User: The target is an IS1096 element passenger TnpR family protein from bacteria.

Target sequence: MIWTFKIKLAFTPFTEQSWAAEIEIDSSATLEELHLAIQDAVEFENDHLYEFYISKTESSYHPSAIRFDDEEEGFYSSVTLENVYPLETGKSLYYLFDYGDNWLFKITKSRKKPHGPQQGISYPHRISEIGERPVQYPDFDE

Starting minibinder sequence: MPRFRVYLIDKKEIELILNRLSPPLNLAYDKEEKILYVIYEEDGEIKIEEFRMSFKEFKRIVKYEMELEVAGKKFDLRRVR

Here is the predicted structure of the unmutated complex.
């Protein structure tokens, strides 16, 4: 089934800005495939480590936070969206990209009804965007 | 401004990192060769040190903010919480 997710920029170390996108992705997709879909939606270069965690807040140190034991290469290819959802009430999925810059995105599963793949549509794909996309490598001297 | 950058690179892409504005410390990991490149500036010169290490070792270093010692120098990866 095709699920819809809202991807919101939650934290950036450089400038305050607001950005979000919606994507459609197969519910059998892996967290690695979700990572790639987010990279494509925000148009980053996919050139850093990343992780996911489940939490009530942006902090992975929250007592109820669920962090993956993701140290083995390829770990996120073994976890599907169907394995992750539904989440416990009040929790969200978070995506941290780049341990140096700490780009943080909040992922929310939409209440839109799941549907079958639509003819002529490649999944995953971005279906909406709000705000200005962040610049991955900003110029600090300006 | 970040204190360091941590890259994943494909073979032969290290030159692209050298052409970017970089903080004082850059770490670049080649997943295929299992080599960590530690790139820093000393006395106006770019220095590159190589370490053979697994992906797991590399992921642990950056995820847990471990101290690196390179050529007698210590680099602190601790991030602001």
């Amino acid at each position: 089934m095709i699920w819809t997710f809202k991807i919101k920029l939650a934290f950036t170390p450089f400038t305050e800005q607001s950005w979000a996108a919606e994507i459609e992705i197969d519910s059998s997709a892996t967290l690695e495939e979700l990572h790639l879909a987010i990279q494509d939606a925000v148009e980053f270069e996919n050139d850093h480590l990343y992780e996911f965690y489940i939490s009530k807040t942006e902090s992975s140190y929250h007592p109820s936070a669920i962090r993956f034991d993701d140290e083995e290469e390829g770990f996120y290819s073994s976890v599907t969206l169907e394995n992750v959802y539904p989440l416990e009430t009040g929790k969200s999925l978070y995506y941290l990209f780049d341990y140096g810059d700490n780009w943080l995105f909040k992922i929310t599963k939409s209440r839109k009804k799941p549907h079958g793949p639509q003819q002529g549509i490649s999944y995953p794909h971005r279906i909406s965007e709000i705000g200005e996309r962040p610049v991955q490598y900003p110029d600090f001297d300006e | 401004m970040p204190r360091f950058r941590v890259y994943l690179i494909d073979k032969k892409e290290i030159e692209l990192i050298l052409n970017r504005l970089s903080p004082p410390l850059n770490l670049a990991y080649d997943k295929e060769e299992k080599i960590l490149y530690v790139i820093y500036e000393e006395d106006g010169e770019i220095k590159i040190e190589e370490f053979r290490m697994s992906f797991k070792e590399f992921k642990r270093i950056v995820k847990y903010e471990m101290e690196l010692e390179v050529a007698g120098k210590k680099f602190d990866l601790r991030r602001v919480r």

Every structure and binding effect discussed here is a computational prediction, not a measurement.

The first mutant carries p.Phe55Asn and p.Lys56Ile in the binder's second helix. Phe55 lies against target Leu49, Glu72 and Glu73, while Lys56 touches target Glu71 and pairs with Glu72. Is binding increased, decreased or unchanged?

Expert: Decreased in the prediction, with no reliable placement on the target. Losing an aromatic ring and a positive charge probably weakens the grip on this acidic loop. The starting binder remains the best design so far.

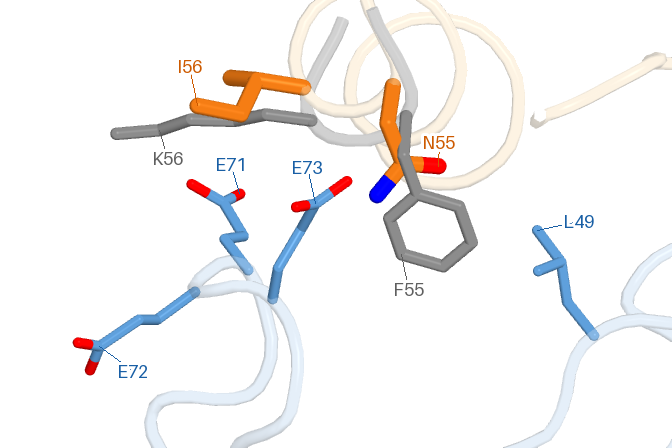
Binder changes p.Phe55Asn and p.Lys56Ile near target Leu49, Glu71, Glu72 and Glu73, with old side chains gray, new ones orange and target residues blue. Here and below, any dashes link polar atoms that lie close in one sampled model; the text counts only contacts that most of the models share.

User: Are p.Arg20Tyr, p.Lys59Arg and p.Lys63Glu favourable or unfavourable? Arg20 pairs with target Glu45 and Asp47; both lysines contact target Asp70 and Tyr99.

Expert: Strongly unfavourable, as modelled, and the pose is uncertain. Removing one positive charge and reversing another likely suits these acids poorly.

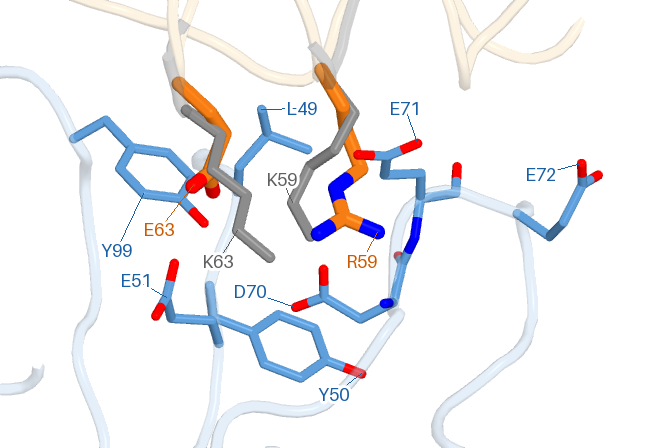
p.Lys59Arg and p.Lys63Glu overlaid on the earlier pose, near target Asp70 and Tyr99.

User: True or false: p.Phe55Tyr with p.Tyr64Leu alters binding very little. Phe55 covers target Leu49, and Tyr64 hydrogen-bonds to target Glu71.

Expert: True, by prediction, so neither is kept. Tyr55 retains the ring's contacts and adds target Glu71, while Leu64 loses touch. That hydrogen bond may be dispensable, or the effects may cancel.

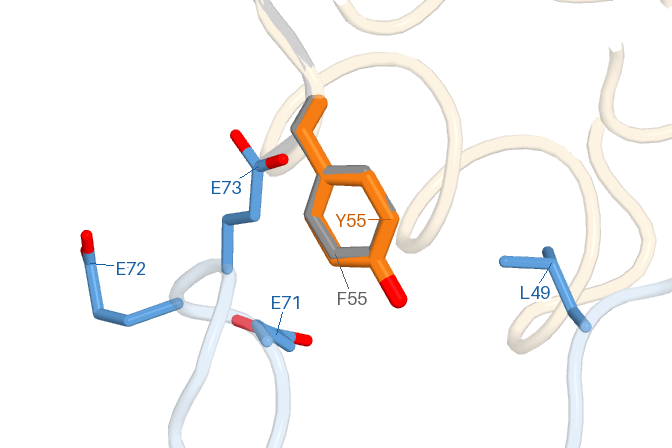
p.Phe55Tyr beside target Leu49, Glu71, Glu72 and Glu73.

User: Is p.Ile14Leu with p.Lys73Arg a gain-of-binding mutant? These sit in the first helix and a strand, without lasting target contact.

Expert: Yes, it gains predicted binding and becomes the best design so far. Neither new residue engages the target. Binder Lys59 picks up target Glu71 and binder Arg79 leaves target Tyr99, but the contacts don't explain the gain.

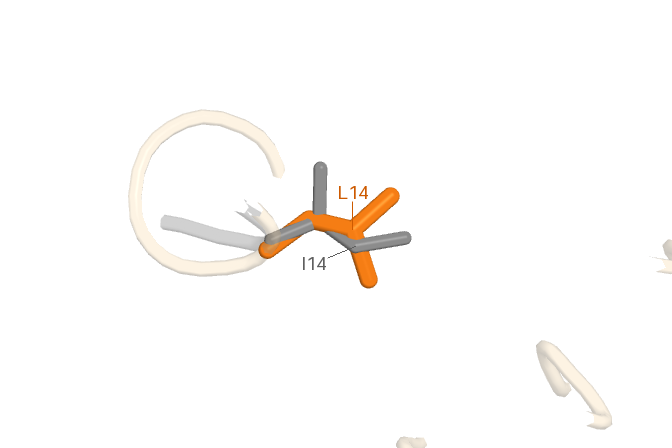
p.Ile14Leu, with no target residue close enough to draw.

User: Suppose we add p.Leu8Ile, p.Lys34Glu and p.Lys56Arg. Leu8 shares a backbone hydrogen bond with target Asp47 and touches His48 and Leu49; the lysines pair with target Glu73 and Glu72, respectively. Would the binder be poorer?

Expert: Yes, a poorer one is expected. Ile8 keeps its contacts and Arg56 adds a salt bridge to target Glu71, but Glu34 disengages, perhaps repelled by target Glu73.

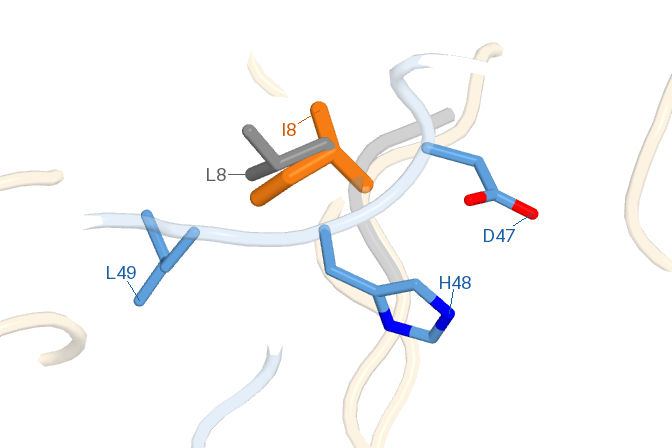
p.Leu8Ile beside target Asp47, His48 and Leu49.

User: Just p.Leu8Ile and p.Lys34Glu, leaving Lys56 paired with target Glu72: good idea or bad?

Expert: Bad idea; predicted binding drops and the pose is uncertain. The loss therefore doesn't require Arg56, though either the charge reversal or isoleucine's different branching could be responsible.

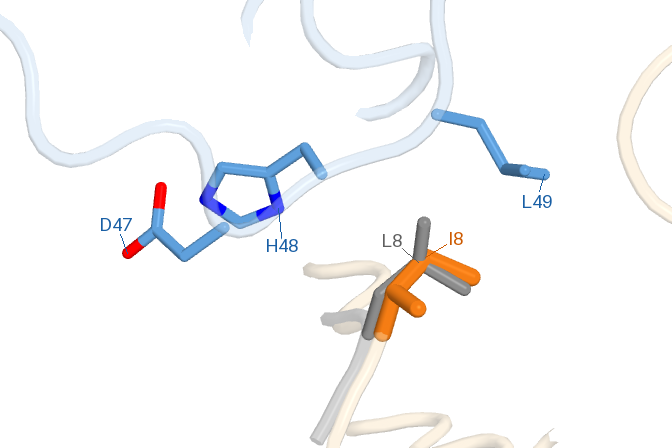
p.Leu8Ile with target Asp47, His48 and Leu49.

User: Classify p.Ile48Val with p.Val80Tyr, at strand and tail positions that don't hold the target.

Expert: Predicted binding decreases sharply, with no dependable pose. The contacts offer no explanation; the binder's own packing might be disturbed.

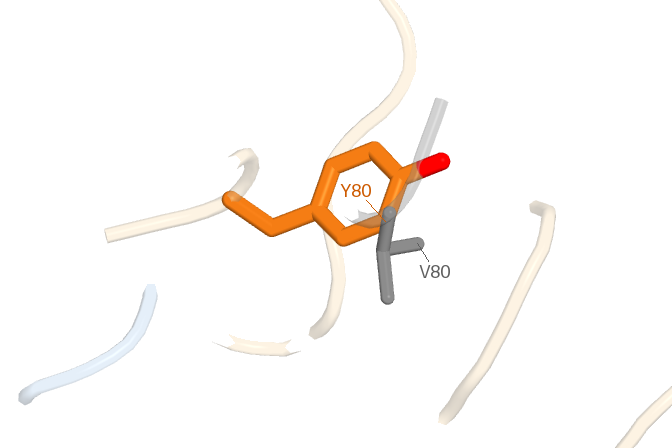
p.Val80Tyr overlaid on the earlier pose, with no target residue nearby.

User: Are p.Pro23Ile, p.Phe58Leu and p.Val80Tyr favourable? Only Phe58, in the second helix, steadily touches the target, at Leu49.

Expert: Favourable in the model, making this the best design so far. Leu58 still meets target Leu49, while Ile23 and Tyr80 stay clear. Binder Arg5 gains target His48, binder Lys31 reaches target Glu73, and binder Lys59 hydrogen-bonds to target Tyr99, though binder Tyr64 loses its hydrogen bond. No single change can be credited, but Tyr80 is evidently tolerated here.

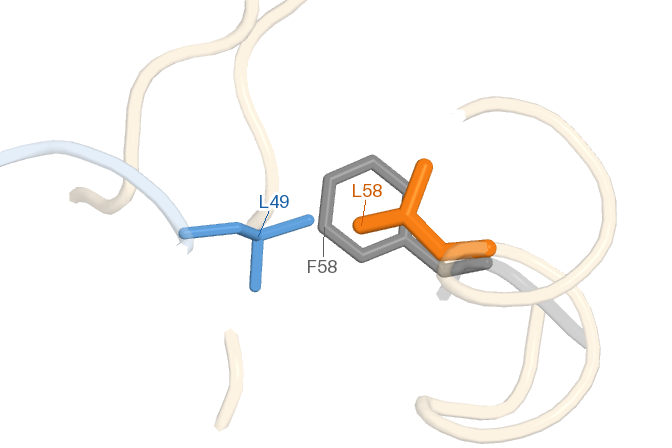
p.Phe58Leu beside target Leu49.

User: True or false: p.Phe4Tyr with p.Val6Asn matters little. In the first strand, Phe4 rests on target Tyr99 and Gly100, and Val6 makes a backbone hydrogen bond with target His48.

Expert: False; computed binding deteriorates greatly, leaving the placement unclear. Both changes add polarity, which may unsettle this strand's fit.

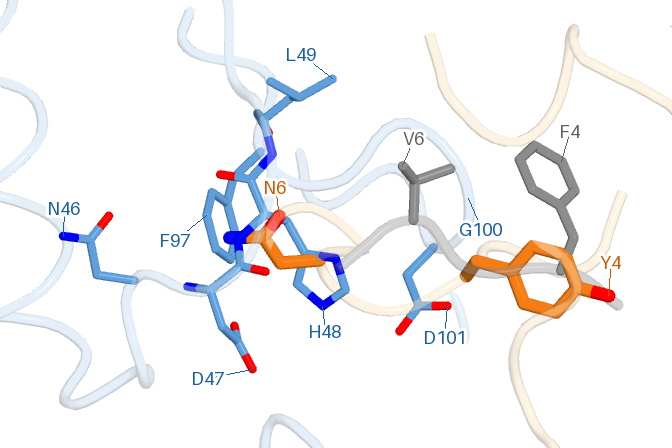
p.Phe4Tyr and p.Val6Asn overlaid on the earlier pose, near target His48 and Gly100.

User: Do p.Pro2Val, p.Leu8Ile and p.Lys59Val gain binding? Pro2 touches target Pro13, Phe14 and Asp101, and Leu8 adjoins target Asp47. Lys59 bonds to the target's Tyr50 backbone, Asp70 and Tyr99.

Expert: No, they lose much predicted binding, and no trustworthy pose emerges. Valine cannot make lysine's polar side-chain bonds, a plausible cause among several.

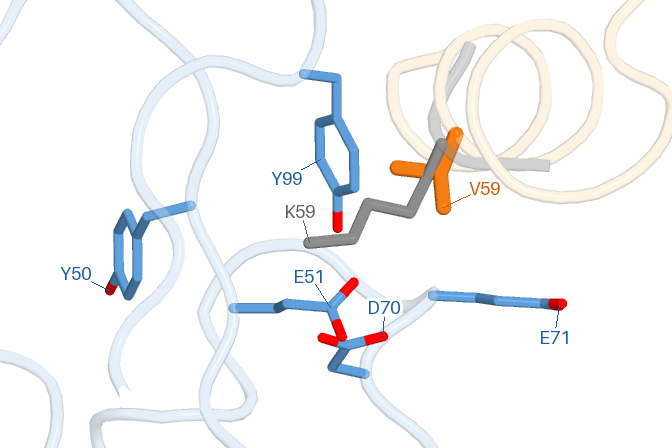
p.Lys59Val overlaid on the earlier pose, near target Tyr50, Asp70 and Tyr99.

User: Would p.Pro2Lys with p.Tyr7Thr make a poorer binder? Pro2 meets target Phe14, and Tyr7 lies against target His48 and Tyr137.

Expert: Yes, far poorer by prediction, with an unresolved pose. Both rings may supply packing that flexible lysine and small threonine cannot.

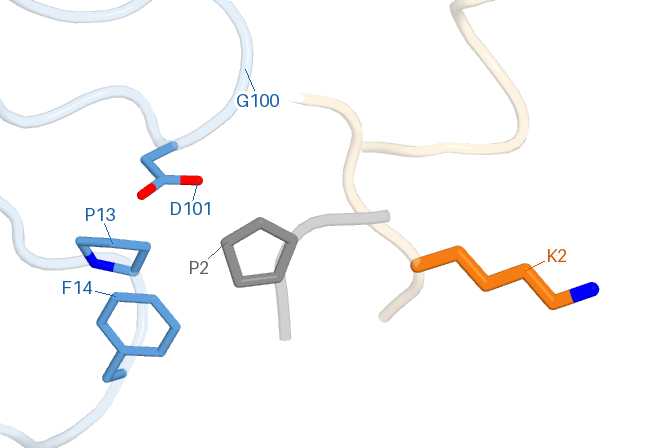
p.Pro2Lys overlaid on the earlier pose, near target Pro13, Phe14 and Asp101.

User: Good idea or bad: p.Phe4Leu with p.Arg5Met? Phe4 touches target Tyr99 and Gly100; Arg5 touches target His48 and Tyr137 and pairs with Asp101.

Expert: Bad idea; modelled binding drops. Leu4 loses target Tyr99 and Met5 loses target Asp101. Binder Arg3 takes over that salt bridge, apparently without making up the difference.

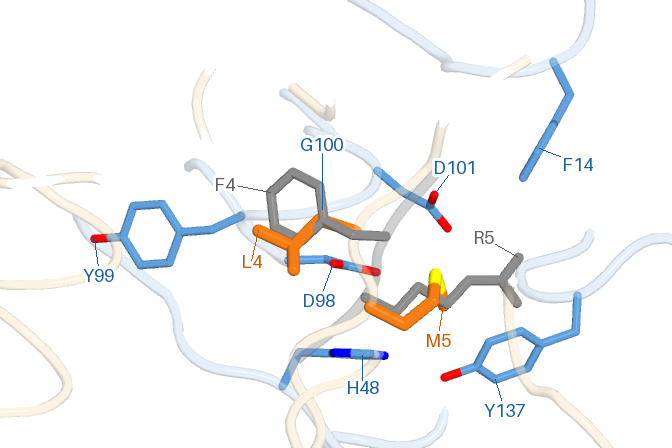
p.Phe4Leu and p.Arg5Met near target His48, Tyr99, Asp101 and Tyr137.

User: Classify p.Ser54Asp with p.Glu65Gly, in the loops flanking the second helix, both without stable target contact.

Expert: Predicted binding increases, giving a new best design so far. Neither new residue engages the target. Binder Tyr64 regains its bond to target Glu71, while binder Lys34 and Lys63 lose salt bridges to target Glu73 and Glu51. Aspartate and glycine often cap helices, so the benefit may be structural.

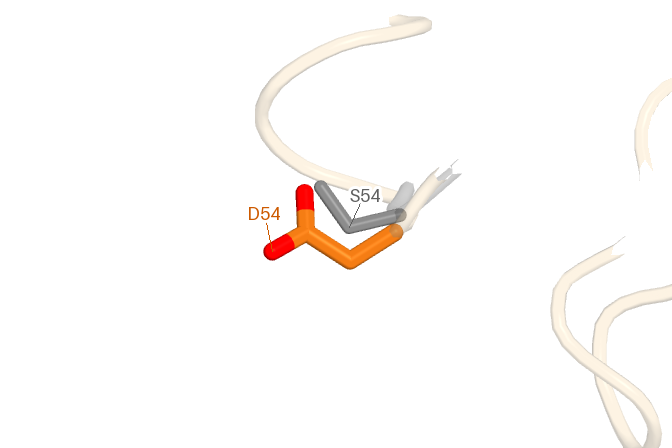
p.Ser54Asp, with no target residue close enough to draw.

User: Are p.Arg60Glu, p.Val62Ile and p.Arg81Glu favourable? Arg60 pairs with target Glu71, Val62 touches target Tyr99, and terminal Arg81 leans on target Phe11.

Expert: Very unfavourable, as computed. Ile62 adds target Leu49, but Glu60 meets target Glu71 without a salt bridge, and Glu81 lets go. Repulsion from the acidic surface is the likely cost.

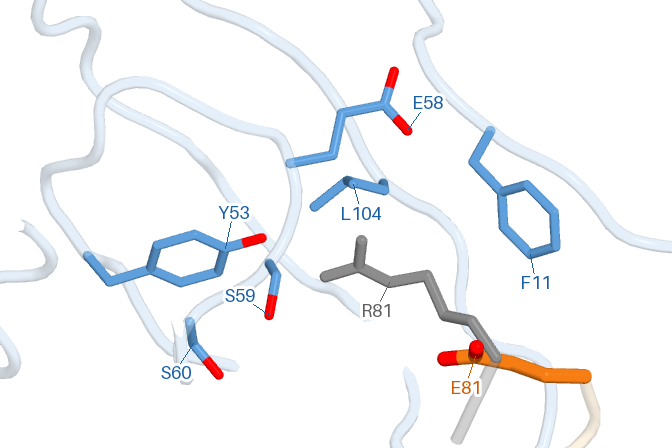
p.Arg81Glu near target Phe11, Glu58 and Leu104.

User: True or false: p.Arg5Gln with p.Lys63Val has little effect. Arg5 pairs with target Asp101; Lys63 bonds to target Asp70 and the Phe68 backbone, close to Arg67.

Expert: False; predicted binding deteriorates badly and the pose is doubtful. Losing both salt bridges probably outweighs any relief from repulsion by target Arg67.

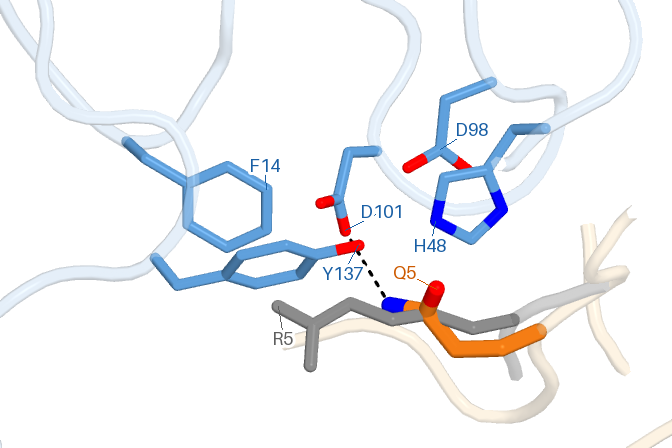
p.Arg5Gln near target His48, Asp101 and Tyr137.

User: Do p.Val6Ile, p.Arg20Met and p.Arg60Val gain binding? Val6 bonds to target His48, and the arginines pair with target Glu45 and Glu71, respectively.

Expert: No, a large loss is predicted, without a convincing pose. Neutral replacements cannot form those salt bridges, though Ile6 may also contribute.

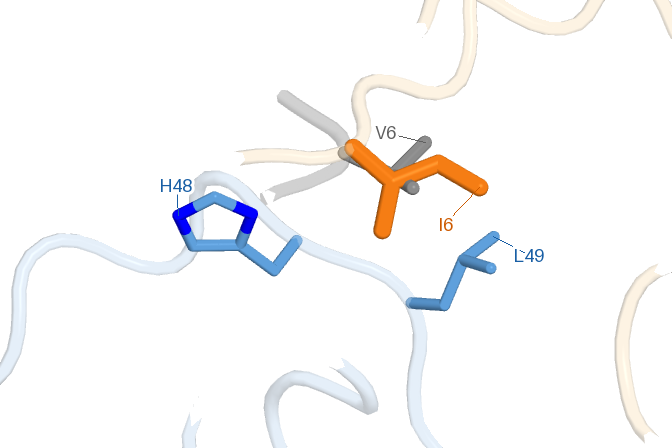
p.Val6Ile beside target His48 and Leu49.

User: Suppose p.Arg5Lys and p.Val6Ile were present, where Arg5 spans target His48, Asp101 and Tyr137 and Val6 bonds to His48. Poorer?

Expert: Yes, much poorer in the model. Lys5 pairs with target Asp98 and Asp101 but loses Tyr137, and Ile6 keeps its backbone bond. Charge alone may not replace arginine's flat packing surface, or isoleucine may be too bulky.

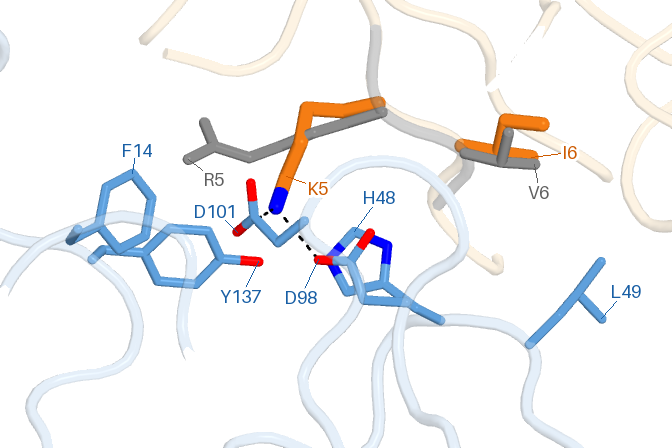
p.Arg5Lys and p.Val6Ile near target His48, Asp98, Asp101 and Tyr137.

User: Good idea or bad: p.Phe4His, p.Arg60Tyr and p.Arg81Leu? The old residues contact target Tyr99, Glu71 and Phe11, respectively.

Expert: Bad idea; expected binding drops steeply and the placement is unreliable. A more polar ring and the lost positive charges could each contribute.

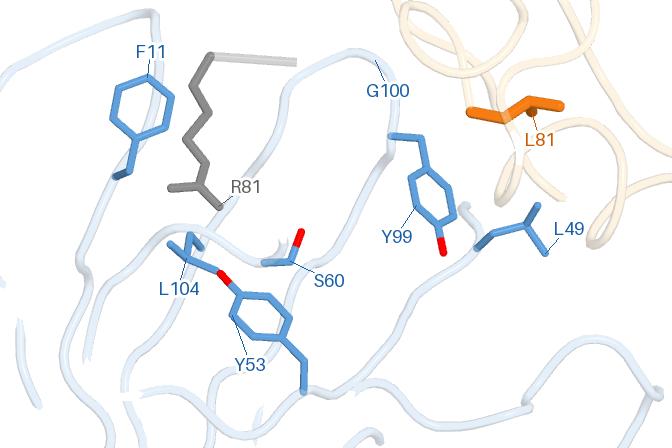
p.Arg81Leu overlaid on the earlier pose, near target Phe11 and Leu104.

User: Which design is best overall?

Expert: The one combining p.Ile14Leu, p.Pro23Ile, p.Ser54Asp, p.Phe58Leu, p.Glu65Gly, p.Lys73Arg and p.Val80Tyr. It is predicted to bind far better than the start, with a confidently modelled interface in which binder Tyr80 now touches target Tyr61.

Its sequence: MPRFRVYLIDKKELELILNRLSIPLNLAYDKEEKILYVIYEEDGEIKIEEFRMDFKELKRIVKYGMELEVAGRKFDLRRYR

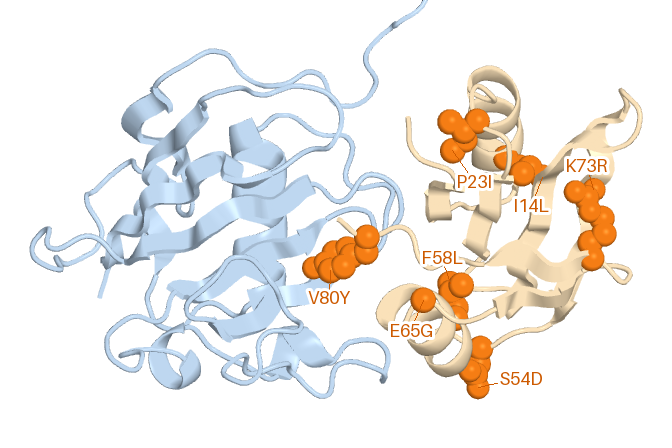
The final complex, with the target pale blue, the binder pale orange and changed side chains as orange spheres.

User: What does this target want from a binder?

Expert: The predictions favor positive side chains facing its acidic loops. Binder Lys56, Lys59, Arg60 and Lys63 serve target Asp70, Glu71 and Glu72, while binder Arg5 and Arg20 pair with target Asp101 and Glu45.

They also favor a closely fitted first strand, with binder Val6 and Leu8 bonding through their backbones to target His48 and Asp47, and rings at Pro2, Phe4 and Tyr7. Target Leu49 suits an aromatic at binder position 55 and leucine at 58, while target Tyr99 is covered by binder Phe4, Val62 and lysines 59 and 63.

Avoid neutralizing or reversing those positive charges, or reshaping that strand even conservatively. The predicted gains come mostly from changes outside the direct contacts, and because changes come in groups, each position's role remains an inference.